Editing a minibinder against a DNA replication protein

Target sequence: MEQLTRKERLVLGLIPAGCKQAVHKRRLAELTGLSEREAREIIYHLVVEHGLPIGSSTEPGTGGYFIITSAEDMEIATRHLRPRAVKIFKRARALERIAQTMFDKHFKLVLDK

Starting binder sequence: MSLEELLKEALKEARELAKNFAKLYAKVFGLSKEEQEKFVKEFLKEVDKIADKRVKEKPPKNKEELKELARDLKNFFGSGAFQFEFFDRFKEKQ

Modelled complex:
């Protein structure tokens, strides 16, 4: 990944540092003219492809993005990621097992692709 | 440790974090290796100016204010808004 895209620059420039300063997902979308999904995908790429330390807060009823600048920020950004990922994979594995026992031949072509 | 000694240590820590952010952002901005070294050096000069000014404007009176000062500086130097602003000034000087 060589340079930030125009949308990546716009998004990154609006993300405050520190979890207490987090910008709400809806607000970020409004300020950028992007959907919440598009902004989330851009932030994913900023983290994974560019190594930028962007975390999110998952407080009830709200969610926000922030640049990680402390151990507290890091803990907040990461404490729910692994449990959420495990839950998602567990659900996917359960559906795959169900497919094998109930719909084996019907879904094989989809899974093989 | 005295408040003055704690302040000195906190500023040193904030500066080191700022240096790491400058190195990261210099790569993210696509600067050449030579430009990255210059970017980091100039960024740290600005860090020193901003930190000194902030301390003089409202010297911390206790540990709580010192923690807030340190946190505010780290957040400011790590923010994309400041990094982009500094980058623009850096490029104008080429």
């Amino acid at each position: 990944m060589e340079q930030l895209t125009r949308k990546e620059r716009l998004v990154l420039g609006l993300i405050p540092a520190g979890c207490k300063q987090a910008v709400h997902k809806r607000r970020l979308a409004e300020l950028t003219g992007l959907s919440e999904r598009e902004a989330r995908e851009i932030i994913y790429h900023l983290v994974v492809e560019h190594g930028l330390p962007i975390g999110s807060s998952t407080e009830p009823g709200t969610g926000g993005y922030f640049i990680i600048t402390s151990a507290e920020d890091m803990e907040i950004a990461t404490r729910h990621l692994r449990p959420r990922a495990v839950k998602i994979f567990k659900r996917a594995r359960a559906l795959e097992r169900i497919a094998q026992t109930m719909f084996d031949k019907h879904f094989k072509l989809v899974l093989d692709k | 440790m005295s408040l003055e000694e704690l302040l000195k240590e906190a500023l040193k820590e904030a500066r080191e974090l700022a240096k790491n952010f400058a190195k990261l952002y210099a790569k993210v901005f696509g600067l050449s290796k030579e430009e990255q070294e210059k970017f980091v050096k100039e960024f740290l000069k600005e860090v020193d100016k901003i930190a000194d000014k902030r301390v003089k404007e409202k010297p911390p009176k206790n540990k709580e204010e010192l923690k807030e000062l340190a946190r505010d500086l780290k957040n400011f130097f790590g923010s994309g808004a400041f990094q982009f602003e500094f980058f623009d000034r850096f490029k104008e000087k080429q």

Every structure and outcome described here is a model's prediction, not an experimental finding.

1. Problem: This mutant has isoleucine in place of Leu11, a residue in the binder's first helix with no lasting target contact. For binding, is it an upgrade or a downgrade on its parent, the starting design? Solution: Neither; the prediction is a sideways move, and the parent stays. Isoleucine also sits clear of the target, which probably explains why the swap matters so little.

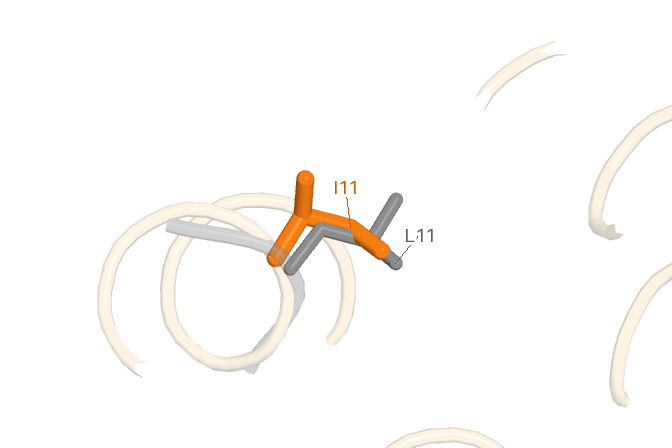
Isoleucine (new, orange) in place of binder Leu11 (old, gray), with no target residue near enough to be drawn in blue. Dashes in these pictures mark polar contacts in a single prediction; the description keeps to bonds found in a majority of the models.

2. Problem: Phe84, in the binder's fourth helix, rests against target Arg9, Leu12 and Gly13. Does leucine in its place leave binding better or worse? Solution: Better, as modelled, and this mutant becomes the parent. Leu84 holds on to Arg9 and Leu12, while binder Leu24, Val28 and Phe29 gain contacts with target Pro53, His50 and Leu4, respectively. A smaller hydrophobic side chain here may let the binder's first helix settle closer.

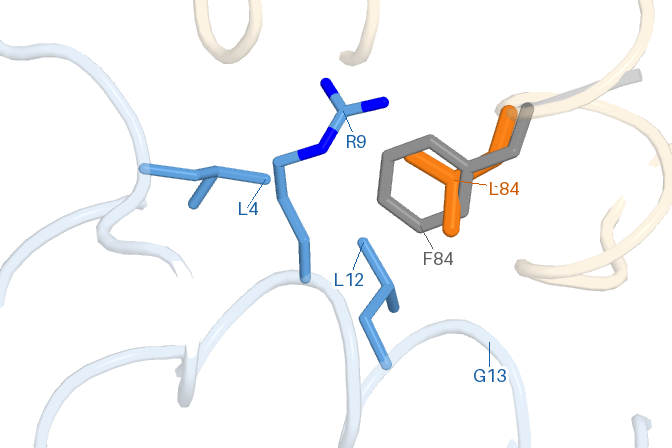
Leucine in place of binder Phe84, with target Leu4, Arg9, Leu12 and Gly13.

3. Problem: Binder Gly78, in the third helix, grazes target Ala17 and Ile67, and binder Ala81, in the fourth, grazes Leu12 and Gly13. What is expected of leucine in place of Gly78 with threonine in place of Ala81? Solution: Greatly diminished binding is predicted, so both edits are dropped. Leu78 meets target Thr69, and Thr81 hydrogen-bonds to the Gly13 backbone. Despite further gains at target Ile15 and Arg9, binder Leu17 and Phe21 lose Thr69. Leu78 may crowd them out, though neither edit is tested alone.

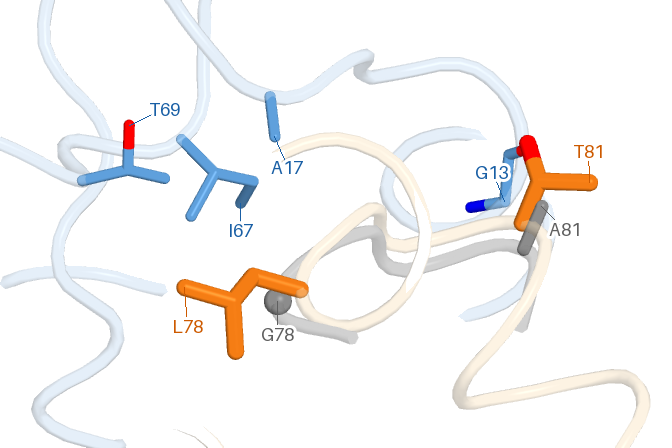
Leucine in place of binder Gly78 and threonine in place of Ala81, with target Gly13, Ala17, Ile67 and Thr69.

4. Problem: Phe21, in the binder's first helix, lies against target Pro53, Ile67 and Thr69. Is isoleucine in its place an upgrade or a downgrade? Solution: A predicted downgrade, and the parent is kept. Ile21 makes no consistent contact with the target. It is still hydrophobic, but it is shorter and branches next to the backbone, a shape that may reach this patch poorly.

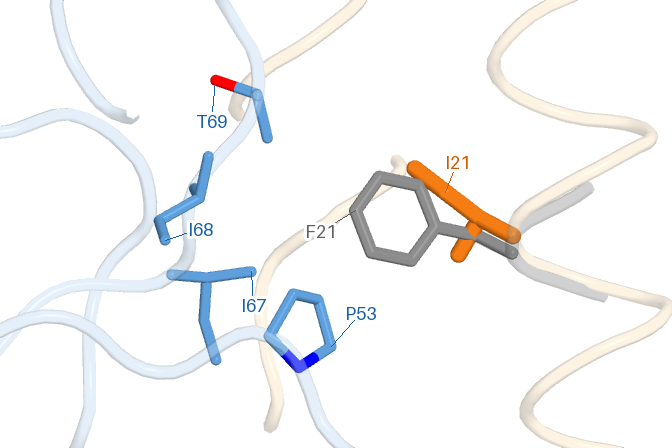
Isoleucine in place of binder Phe21, with target Pro53, Ile67, Ile68 and Thr69.

5. Problem: Binder Leu84 sits against Arg9 and Leu12 on a target helix. With lysine in its place, does the mutant bind the target better or worse than the parent? Solution: Far worse by prediction, so leucine stays. The mutant cannot be placed on the target with confidence. Lysine would bring a positive charge beside both the positive Arg9 and the nonpolar Leu12, and probably suits neither.

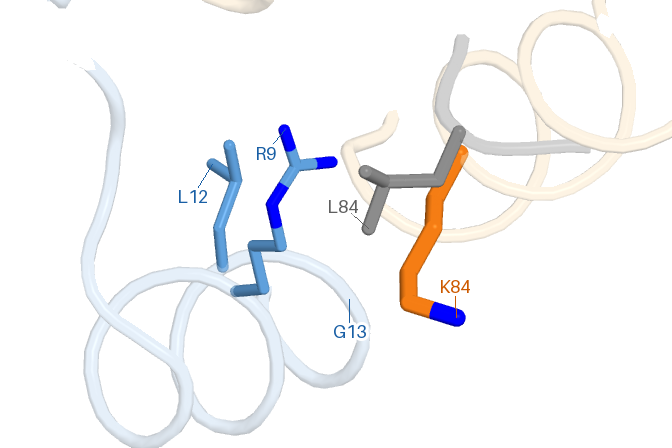
Lysine in place of binder Leu84, with target Arg9, Leu12 and Gly13.

6. Problem: Binder Ala81 lightly brushes target Leu12 and Gly13. What is the expected outcome of histidine in its place? Solution: Binding is expected to be about unchanged, and the parent stands. His81 brushes the same residues, and elsewhere binder Arg71 comes near the similarly charged target Lys20. There seems to be room for the ring but little for it to grip.

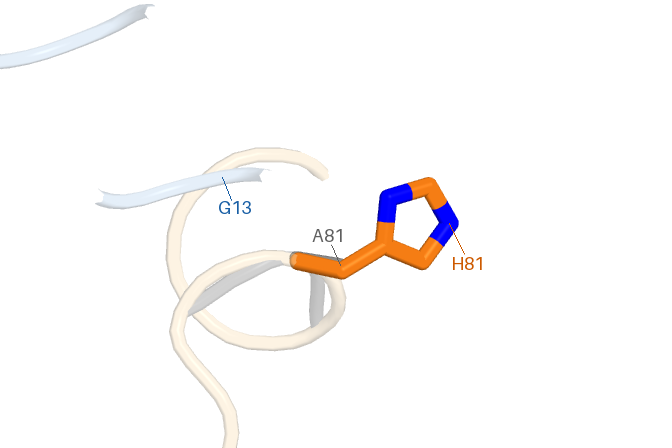
Histidine in place of binder Ala81, with target Gly13.

7. Problem: This mutant has lysine in place of binder Phe21, whose ring covers target Pro53, Ile67 and Thr69. Is that an upgrade or a downgrade? Solution: A large downgrade in computed binding, and the edit is discarded. No reliable bound arrangement emerges. The likely cost is stripping water from a charged group to set it against a mostly nonpolar patch.

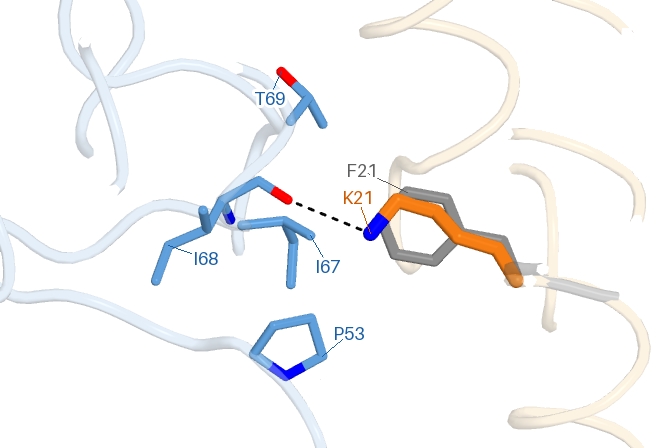
Lysine in place of binder Phe21, with target Pro53, Ile67, Ile68 and Thr69.

8. Problem: Lys74, in the binder's third helix, just reaches target Thr69, and Ser79, in the following loop, just reaches target Ala17. Is binding better or worse with aspartate in place of Lys74 and asparagine in place of Ser79? Solution: Much worse, the model predicts, and neither is kept. Asp74 skims Thr69, and Asn79 skims target Pro16 and Ala17. Binder Ala81 closes on target Gly13, but binder Leu17 loses Thr69 and Leu24 loses target Pro53. The first helix may be loosened, through either edit or both.

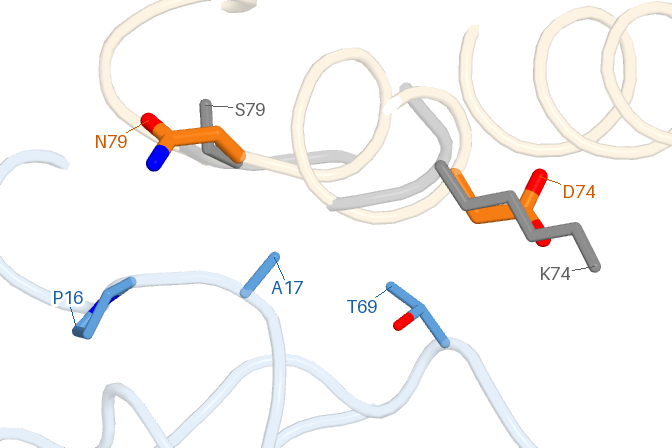
Aspartate in place of binder Lys74 and asparagine in place of Ser79, with target Pro16, Ala17 and Thr69.

9. Problem: Val28, in the binder's first helix, presses on target Leu4, His50 and Leu52, while Phe87, in the fourth, grazes target Arg9. What should follow from alanine in place of Val28 with tyrosine in place of Phe87? Solution: Improved binding is predicted, and both edits enter the parent. Ala28 nestles against His50 and Leu52, and its backbone hydrogen-bonds to His50. Tyr87 only brushes target Gln3 and Arg9, and binder Leu24 lets go of Leu52. Alanine may allow a closer backbone approach, but this mutant cannot divide the credit.

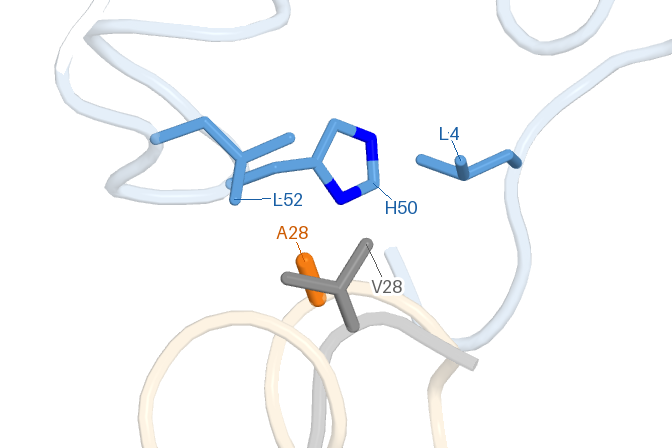
Alanine in place of binder Val28, with target Leu4, His50 and Leu52.

10. Problem: Gly30, in a binder loop, skims target Glu2 and Gln3, and binder Leu84 leans on Arg9 and Leu12. Is asparagine in place of Gly30 with glutamate in place of Leu84 an upgrade or a downgrade? Solution: A steep predicted downgrade, leaving the parent as it is. The model finds no convincing complex. Glutamate could in principle pair with Arg9, but its charge may be poorly tolerated beside Leu12. Losing the flexible loop glycine could also contribute.

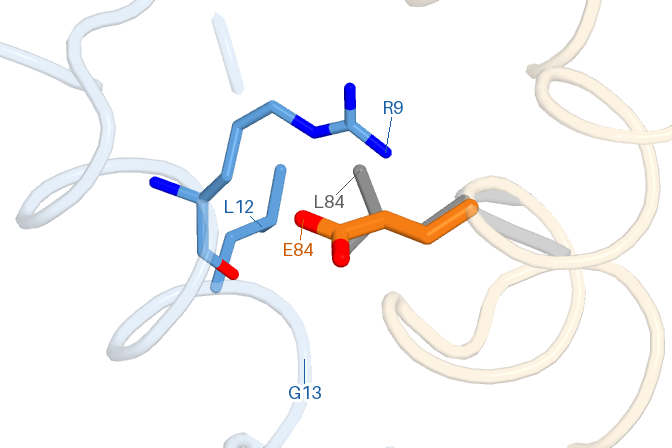
Glutamate in place of binder Leu84, with target Arg9, Leu12 and Gly13.

11. Problem: With tyrosine in place of binder Leu84, which contacts target Arg9 and Leu12, does the mutant bind better or worse? Solution: Far worse in the prediction, and the parent is retained. Its position on the target is too uncertain to show contacts. Since phenylalanine fits here in the starting design, the extra hydroxyl may lack room or a hydrogen-bond partner, although the binder now differs elsewhere too.

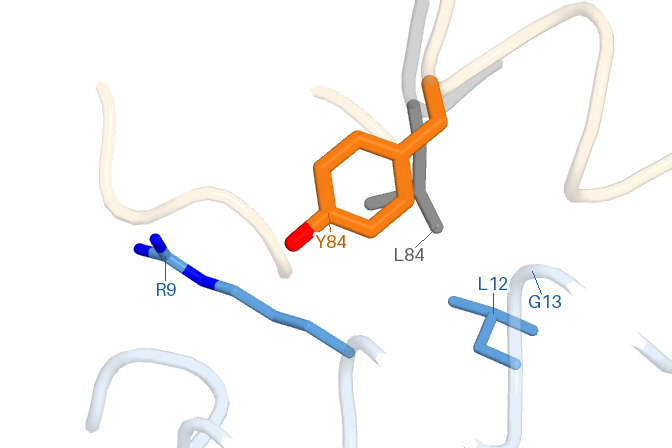
Tyrosine in place of binder Leu84, with target Arg9, Leu12 and Gly13.

12. Problem: In the current parent, binder Phe21 rests on target Ile67 and Thr69. What is the expected effect of leucine in its place? Solution: Modelled binding improves, making this the new parent. Leu21 touches target Pro53, Ile67, Ile68 and Thr69 only lightly, while binder Gly80 gains a backbone-to-backbone hydrogen bond with target Ile15. Less bulk may let the binder seat better, and leucine, branching farther from the backbone than isoleucine, may keep enough reach.

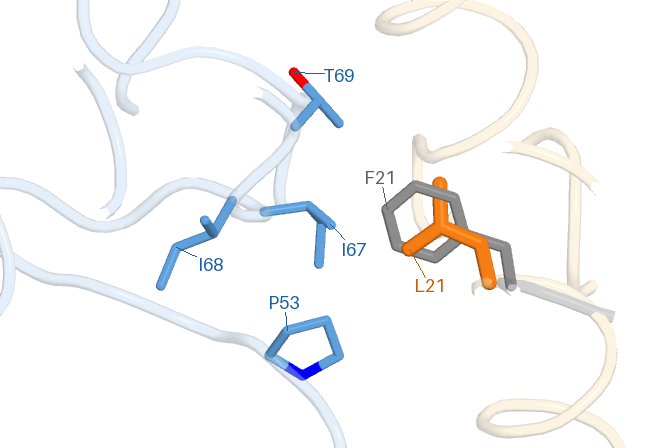
Leucine in place of binder Phe21, with target Pro53, Ile67, Ile68 and Thr69.

13. Problem: Asn75, in the binder's third helix, lies against target Ala17 and hydrogen-bonds to Thr69. Is isoleucine in its place an upgrade or a downgrade? Solution: A large downgrade, as computed, so asparagine remains. Ile75 meets target Gln21 instead, and the backbone of binder Ala28 picks up a hydrogen bond to target His50. Isoleucine's side chain cannot hydrogen-bond, so the lost link to Thr69 is a plausible cause.

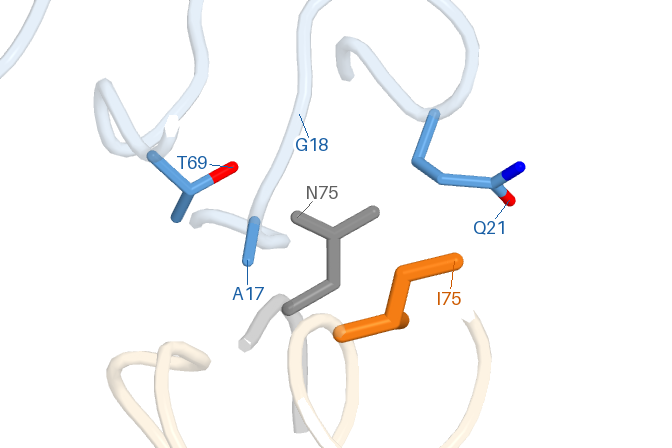
Isoleucine in place of binder Asn75, with target Ala17, Gly18, Gln21 and Thr69.

14. Problem: In the binder's fourth helix, Leu84 contacts target Arg9 and Leu12, and Asp88 forms a salt bridge with Arg9. Do serine in place of Leu84 and glutamate in place of Asp88 leave binding better or worse? Solution: Neither; predicted binding looks about equal, and the parent stays. Ser84 grazes target Leu12 and Gly13, Glu88 preserves the salt bridge, and binder Phe29 now reaches Leu12. A small, uncharged residue seems tolerable at 84 in this pairing, perhaps because Phe29 or Glu88 compensates.

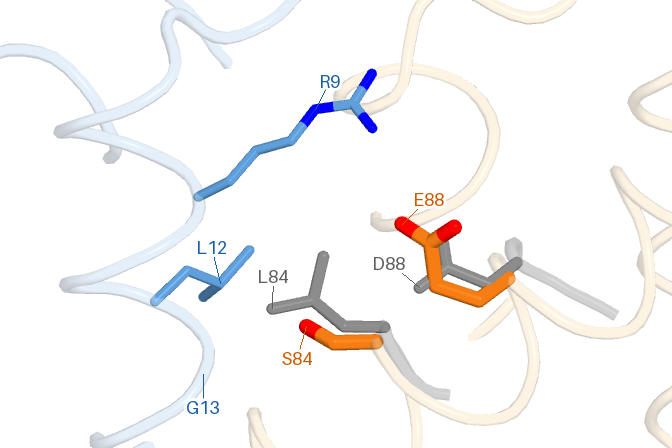
Serine in place of binder Leu84 and glutamate in place of Asp88, with target Arg9, Leu12 and Gly13.

15. Problem: Binder Ala28 sits against target His50 and Leu52. What is expected of valine in its place, restoring the starting residue? Solution: Sharply diminished binding is predicted, and alanine is kept. Val28 touches the same residues and adds target Leu4, so the contacts alone do not explain the drop. Valine may hold the helix too far out, and it also favors helices less than alanine does. This suggests that alanine contributes to the gain in mutant 9.

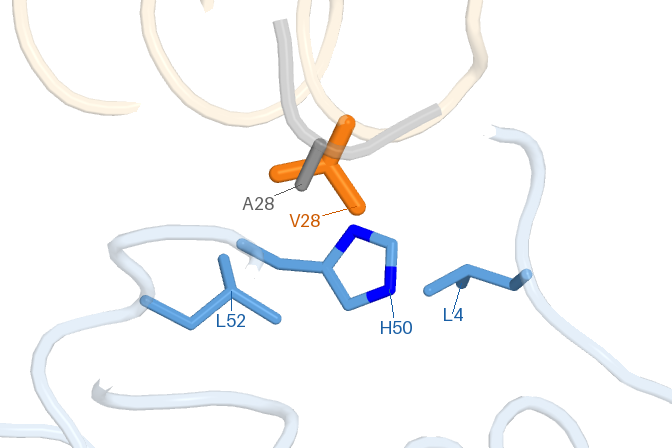
Valine in place of binder Ala28, with target Leu4, His50 and Leu52.

16. Problem: Binder Gly78 makes glancing contact with target Ala17, Ile67 and Thr69. Is aspartate in its place an upgrade or a downgrade? Solution: A severe predicted downgrade, and glycine stays. The model cannot settle on how this mutant meets the target. A charged side chain probably has too little space, and too little access to water, against this largely nonpolar surface.

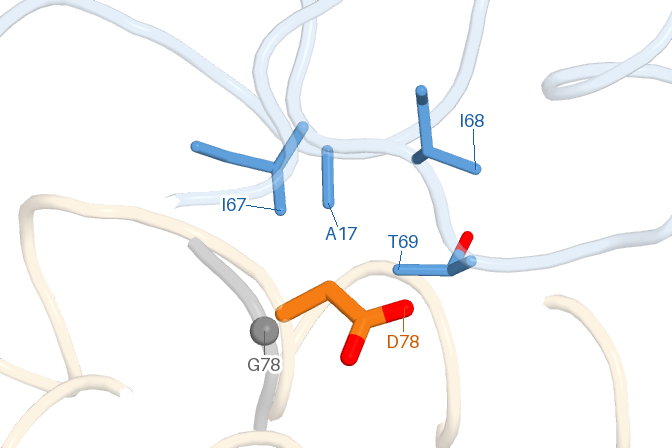
Aspartate in place of binder Gly78, laid onto the parent's pose, with target Ala17, Ile67, Ile68 and Thr69.

The best design overall is mutant 12, predicted to bind far better than the start and modelled with a confident interface. It carries leucine in place of Phe21, alanine in place of Val28, leucine in place of Phe84 and tyrosine in place of Phe87.

Final binder sequence: MSLEELLKEALKEARELAKNLAKLYAKAFGLSKEEQEKFVKEFLKEVDKIADKRVKEKPPKNKEELKELARDLKNFFGSGAFQLEFYDRFKEKQ

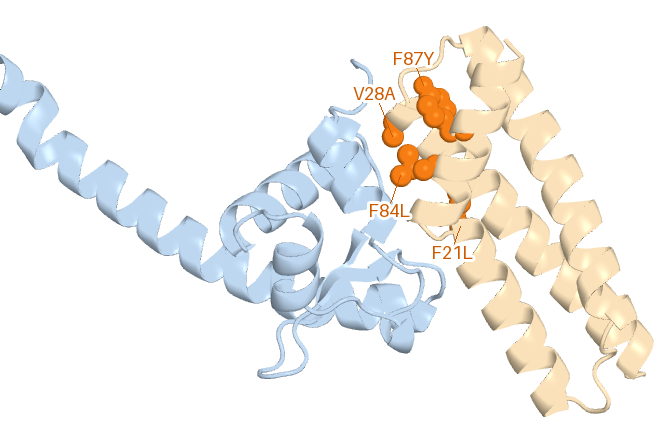
The whole final complex, with the target pale blue, the binder pale orange and the side chains that differ from the start as orange spheres.

The predictions favor a binder whose first helix presents a hydrophobic face: Leu17 on target Thr69, Leu24 on Pro53, Tyr25 on Leu12 and Leu52, Ala28 on His50 and Leu52, and Phe29 on Leu4. Fit appears to matter more than bulk, with alanine preferred to valine at binder position 28, and leucine to phenylalanine or isoleucine at 21. At 84, facing target Arg9 and Leu12, leucine is again preferred to phenylalanine, while serine does about as well as leucine when paired with Glu88.

The favored polar links run from binder Asn75 to target Thr69, from the binder's Gly80 backbone to that of target Ile15, and from an acidic residue at binder position 88 to target Arg9. The predictions argue against lysine at 21, charge or tyrosine at 84, and isoleucine at 75. They also favor leaving the binder's Lys74, Gly78 and Ser79 alone, although only Gly78 is tested by itself.